The target is a DUF4873 domain-containing protein from Streptomyces.

Target sequence: MTTYDGPATVTAGGTEYEVTARLTSTSTEWYGSLDVPDGEAAWAIFNTDDHTLRIGDREASFVAQGAGTDMDIQGSGRPPFGS

Starting binder sequence: SPEAEFREAVEEAGFAIFNDLMKEIAKRLGVRSAEETRILFRHLRDAVVEAVKLAIASGYTAREVLEEYERNRDRILEENMARFKELVAEAARQ

Here is the predicted structure of the unmutated complex.
Amino acid sequence: MTTYDGPATVTAGGTEYEVTARLTSTSTEWYGSLDVPDGEAAWAIFNTDDHTLRIGDREASFVAQGAGTDMDIQGSGRPPFGS
Amino acid sequence: SPEAEFREAVEEAGFAIFNDLMKEIAKRLGVRSAEETRILFRHLRDAVVEAVKLAIASGYTAREVLEEYERNRDRILEENMARFKELVAEAARQ
Repeated sequence: MTTYDGPATVTAGGTEYEVTARLTSTSTEWYGSLDVPDGEAAWAIFNTDDHTLRIGDREASFVAQGAGTDMDIQGSGRPPFGS
Repeated sequence: SPEAEFREAVEEAGFAIFNDLMKEIAKRLGVRSAEETRILFRHLRDAVVEAVKLAIASGYTAREVLEEYERNRDRILEENMARFKELVAEAARQ
């Protein structure tokens, strides 16, 4: 079980948004929450169908499980953090 | 600005309703897969948050929209669970 708590970038609709991520990975999944600092970013992310999260040079897709400035997420594929 | 005020009202009511429905439906129906979560998200955005946008644009406040939601919560839950099950079944046939 690995965790990440720090800055991340969401790409939604070709636009990048800076967020703070609090994430956990296990052997089978990764998930967590995003703190989205402003309502315009939260609105833009909500209105886009596909999302990726980037940490450093790694990125992965995720599915939003909520809306607003504090949203839960479920990751897809390999986590963008950890080893 | 008028655009920011509209967005803020839709966020206040719409996201609250969206999050309540998302959590409760996922709990009641055991939604666990990314695909099912994506189906539910898109459905609730397109059906419920769009209805909130219409109400706000028609002059209702976020508070009035939330009060109406609270009065009708059980019915709204049942309707959206039924629709979600239909959408999942449709996706499984692809």

All structures and outcomes described here are computed predictions, and none has been measured.

In the first trial, with R to K at position 45 of the binder, predicted binding comes out weaker than for the template, meaning the best design so far. Both side chains touch the target's F46 and form a salt bridge with its D49, but only arginine also hydrogen-bonds to the F46 backbone. Positive charge alone apparently cannot replace arginine's broad, hydrogen-bonding tip.

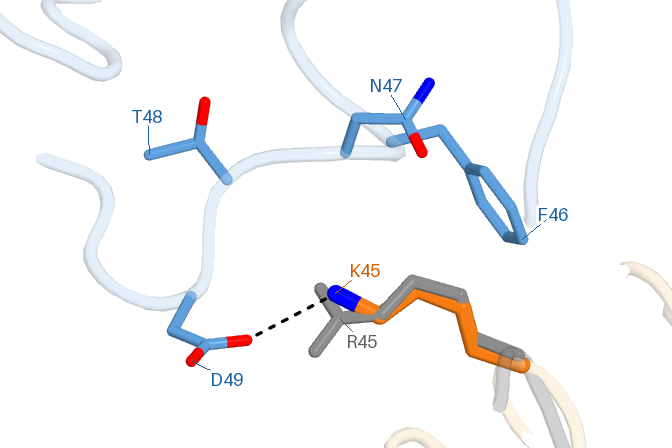
R to K at position 45, with the old side chain in gray, the new one in orange and target residues, including F46 and D49, in blue. These views use one predicted model apiece and draw its polar contacts as dashes; the text follows the consensus of the predictions, so the two can differ.

The variant with F to M at position 18 and R to A at position 45 is predicted to be a far worse binder than the template. Methionine still meets the target's F46 but loses the ring's contacts with G66 and A67. Alanine gives up both the backbone hydrogen bond and the salt bridge. Either mutation could account for the drop.

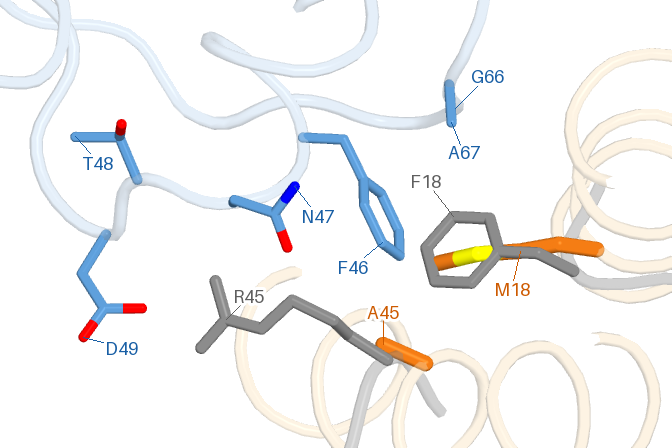
F to M at position 18 and R to A at position 45, with target residues F46, D49, G66 and A67.

Consider F to I at position 41, which is expected to worsen binding greatly. From the binder's second helix, F41 rests against the target's F46 and A64, while isoleucine reaches only A64. Contacts with the target's G39 and E40 also disappear elsewhere. A short, branched side chain seems a poor substitute where two aromatic rings meet.

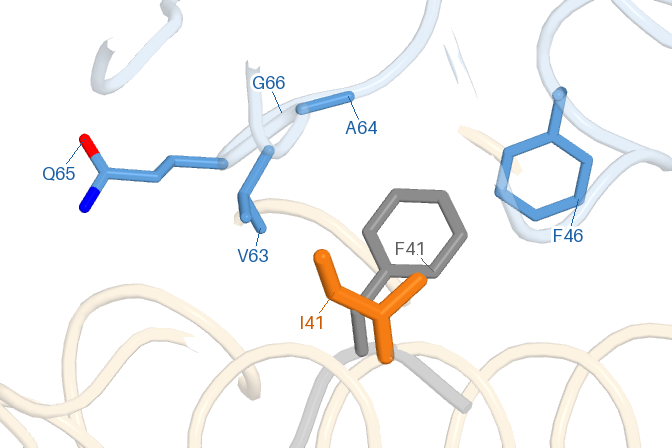
F to I at position 41, with target residues F46 and A64.

The variant with A to Q at position 34 is expected to bind about as well as the template. Alanine only grazes the target's V63, whereas glutamine lies against V63 and Q74 and hydrogen-bonds to S76 and the G75 backbone. The new bonds may merely repay the cost of taking polar groups out of water. The mutation is not kept.

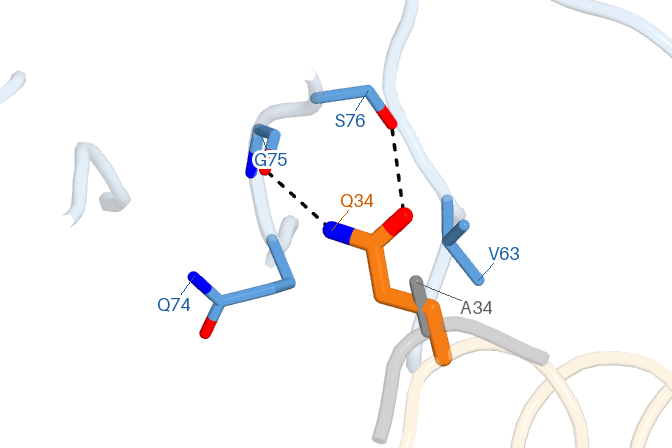
A to Q at position 34, with target residues V63, Q74, G75 and S76.

Changing N to L at position 19 produces much looser predicted binding. Asparagine hydrogen-bonds to the backbone of the target's A67. Leucine cannot, and leans on neighboring G66 instead, while the binder's E11 loses touch with the target's G39. This loop's backbone probably needs a polar partner.

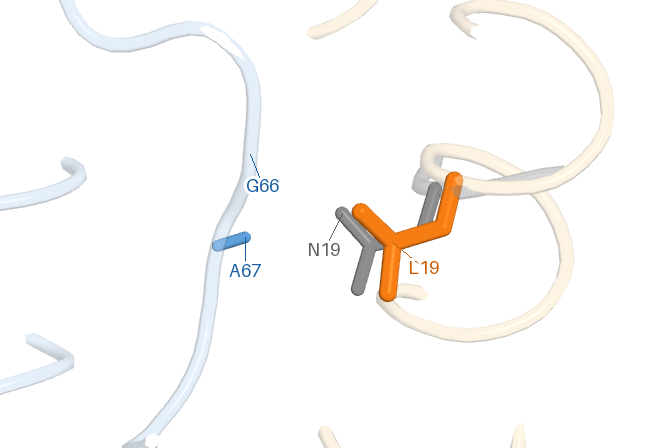
N to L at position 19, with target residues G66 and A67.

For R to M at position 45, the computed affinity declines sharply. Methionine preserves the nonpolar contact with the target's F46 but neither of arginine's polar links, and contacts with the target's G39 and E40 vanish too. Since lysine costs less, the charge facing D49 appears to matter.

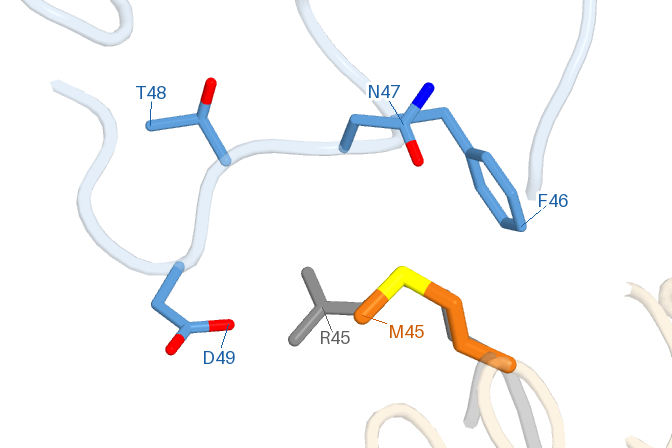
R to M at position 45, with target residues F46 and D49.

With F to I at position 15, predicted binding comes out about equal to the template, which stays unchanged. Isoleucine keeps the ring's contacts with the target's W43, A67 and G68 but misses F46, and the binder's R7 and E11 lose contacts as well. Those losses have little apparent effect, so a smaller hydrophobic side chain may suffice here.

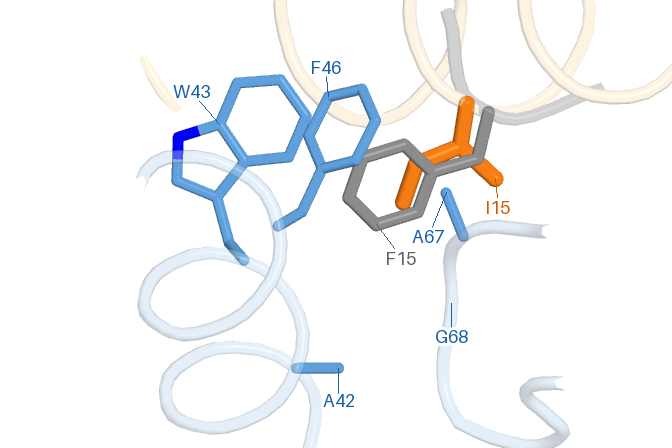
F to I at position 15, with target residues W43, F46, A67 and G68.

The variant with F to H at position 15 and R to M at position 45 is modelled as a far worse binder than the template. It cannot be placed reliably on the target, so there are no contacts to interpret. The methionine is already costly alone, leaving histidine's share unknown.

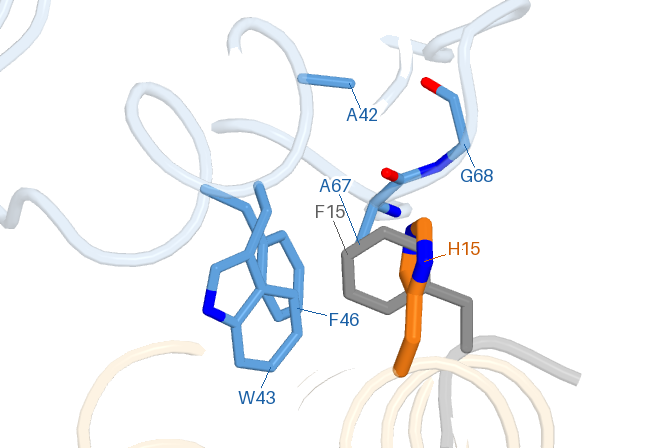
F to H at position 15, with target residues W43, F46, A67 and G68.

Consider A to V at position 34 together with I to V at position 76, a pair expected to improve binding. Where alanine only brushes the target's V63, the larger V34 sits against the target's S76. The binder's own position 76, in its third helix, makes no lasting target contact before or after. A closer fit at 34 is plausible, but neither mutation is tested alone. Both enter the template.

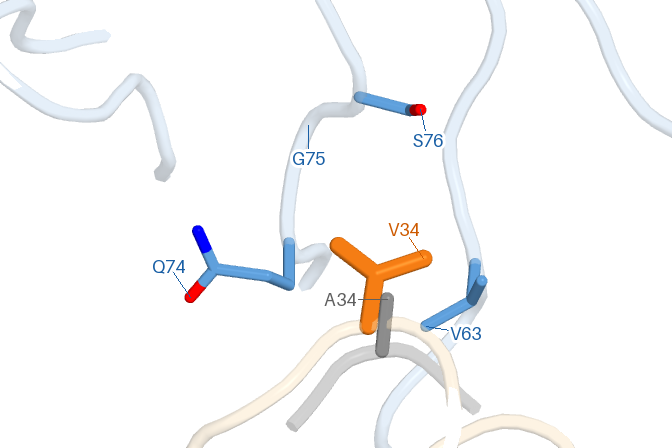
A to V at position 34, with target residues V63 and S76.

The variant with R to I at position 38 is predicted to bind less avidly than this new template. Both side chains touch the target's V63, so the contacts do not explain the result. Arginine's charge might suit the target's nearby acidic D49 and D50.

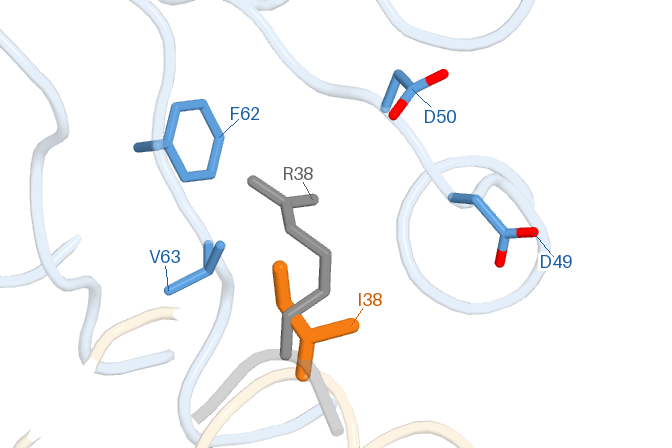
R to I at position 38, with target residues D49, D50 and V63.

Changing F to W at position 18 and R to Y at position 42 produces much looser predicted binding. Tryptophan retains the target's F46, G66 and A67 and adds Q65, while the binder's N19 settles against A67. Tyrosine still touches the target's D49 but trades salt bridges with D49 and D50 for a hydrogen bond to the D50 backbone. The lost charge, the added bulk or both could be responsible.

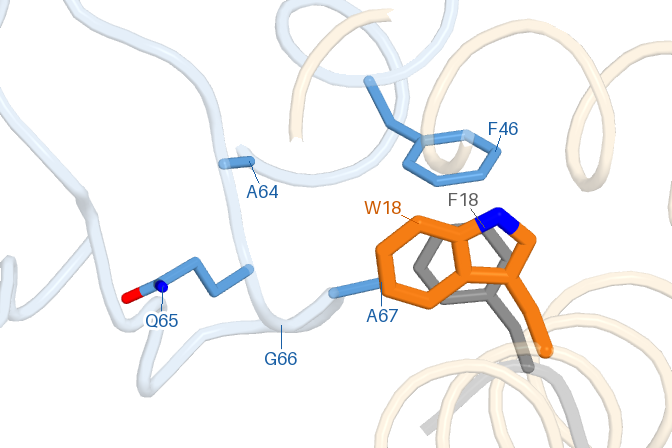
F to W at position 18, with target residues F46, Q65, G66 and A67.

For F to L at position 15 with R to N at position 45, the computed affinity falls steeply. No dependable bound arrangement emerges. Neutral asparagine cannot reproduce arginine's salt bridge to the target's D49, which fits the earlier losses at position 45, though leucine may contribute.

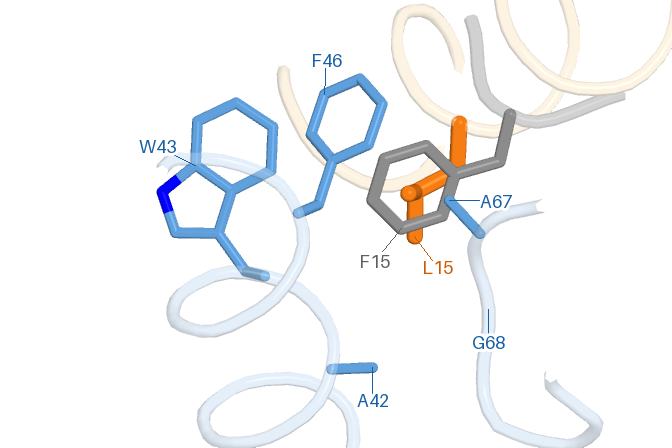
F to L at position 15, with target residues W43, F46, A67 and G68.

With E to R at position 11, predicted binding comes out stronger than for the template. Glutamate touches only the target's W43 here, while arginine also reaches G39. Elsewhere, the binder's R7 gains a salt bridge to the target's E40, its N19 rests against A67, and its R42 hydrogen-bonds to the D49 backbone. Swapping negative for positive charge near E40 probably helps. The mutation joins the template.

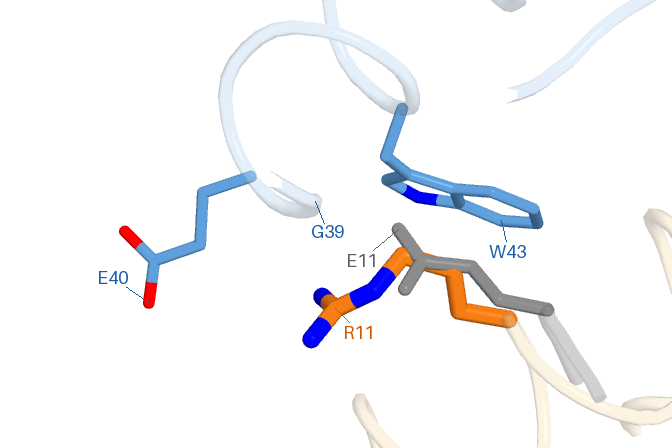
E to R at position 11, with target residues G39, E40 and W43.

The variant with R to K at position 7 and R to Q at position 42 is predicted to be about as good a binder as the template. Lysine loses the salt bridge to the target's E40 and finds no stable partner. Glutamine gives up the bridges to the target's D49 and D50, yet still touches and hydrogen-bonds to D49. These bridges thus seem dispensable, though neither mutation is kept.

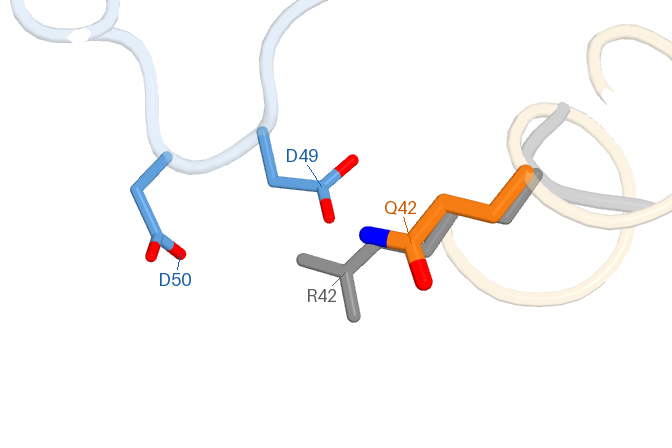
R to Q at position 42, with target residues D49 and D50.

Consider R to K at position 11, which is expected to leave binding about the same. Lysine stays against the target's W43 and exchanges the G39 contact for a salt bridge with E40, although the binder's E8 now sits near that like charge. Either long, positive side chain appears to serve, and the template retains arginine.

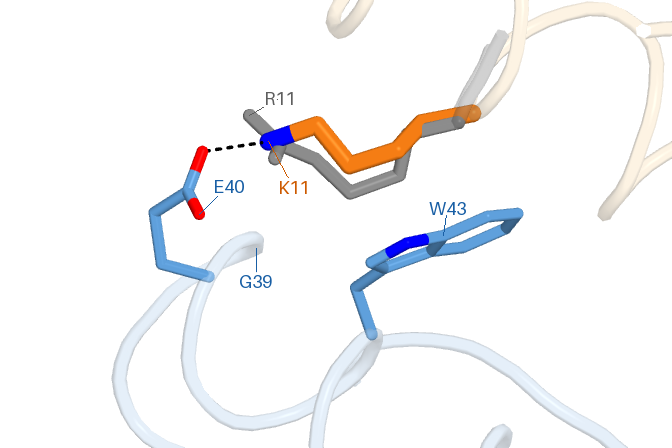
R to K at position 11, with target residues G39, E40 and W43.

The variant with F to I at position 18 is predicted to bind far less avidly than the template. Isoleucine touches the target's F46 but not G66 or A67, and the binder's N19 no longer nestles against A67. This single mutation suggests that the ring matters because it spans from the target's helix to its loop.

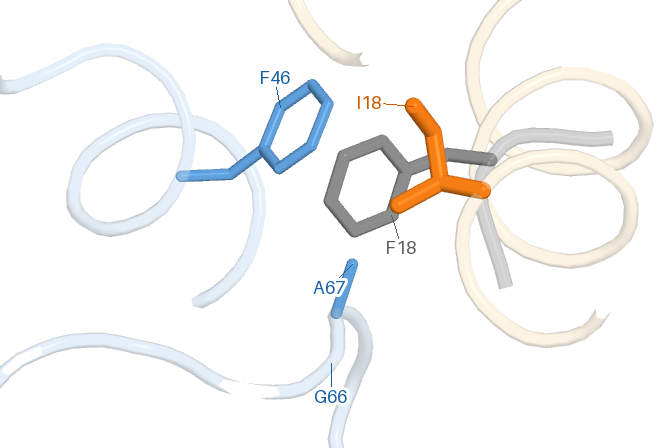
F to I at position 18, with target residues F46, G66 and A67.

Changing R to N at position 11 and R to S at position 42 produces much looser predicted binding. Asparagine keeps the target's W43 but loses G39, and serine offers only a hydrogen bond to the target's D49. The binder's R7 also loses its bridge to E40, and its N19 loses the close fit against A67. Shortening and neutralizing both side chains may be too much, but their effects cannot be separated.

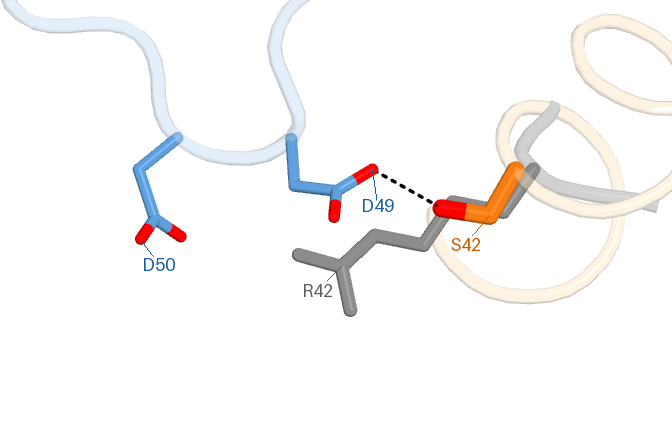
R to S at position 42, with target residues D49 and D50.

The best design overall carries E to R at position 11, A to V at position 34 and I to V at position 76. It is predicted to bind far better than the start, with a confidently modelled interface.

Final binder sequence: SPEAEFREAVREAGFAIFNDLMKEIAKRLGVRSVEETRILFRHLRDAVVEAVKLAIASGYTAREVLEEYERNRDRVLEENMARFKELVAEAARQ

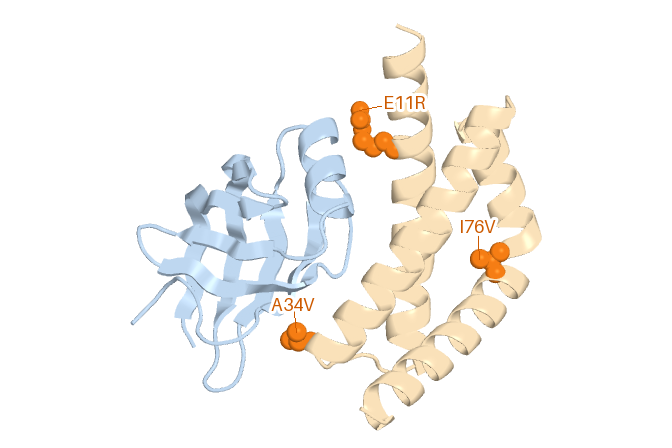
The final complex, with the target in pale blue, the binder in pale orange and the side chains that differ from the start as orange spheres.

Against this target, the predictions favor a hydrophobic patch around its W43 and F46, built on phenylalanines at binder positions 18 and 41, with phenylalanine or isoleucine at 15. They favor asparagine at 19 for the target's A67 backbone, arginine at 45 for its D49, and arginine over isoleucine at 38. Position 11 does best with arginine or lysine near the target's E40, while 42 appears to accept a long polar side chain, arginine or glutamine. Valines at 34 and 76 are favored as a pair. The changes to avoid are shrinking the rings at 18 and 41, making 19 nonpolar, replacing the arginine at 45, and putting short, neutral side chains at both 11 and 42.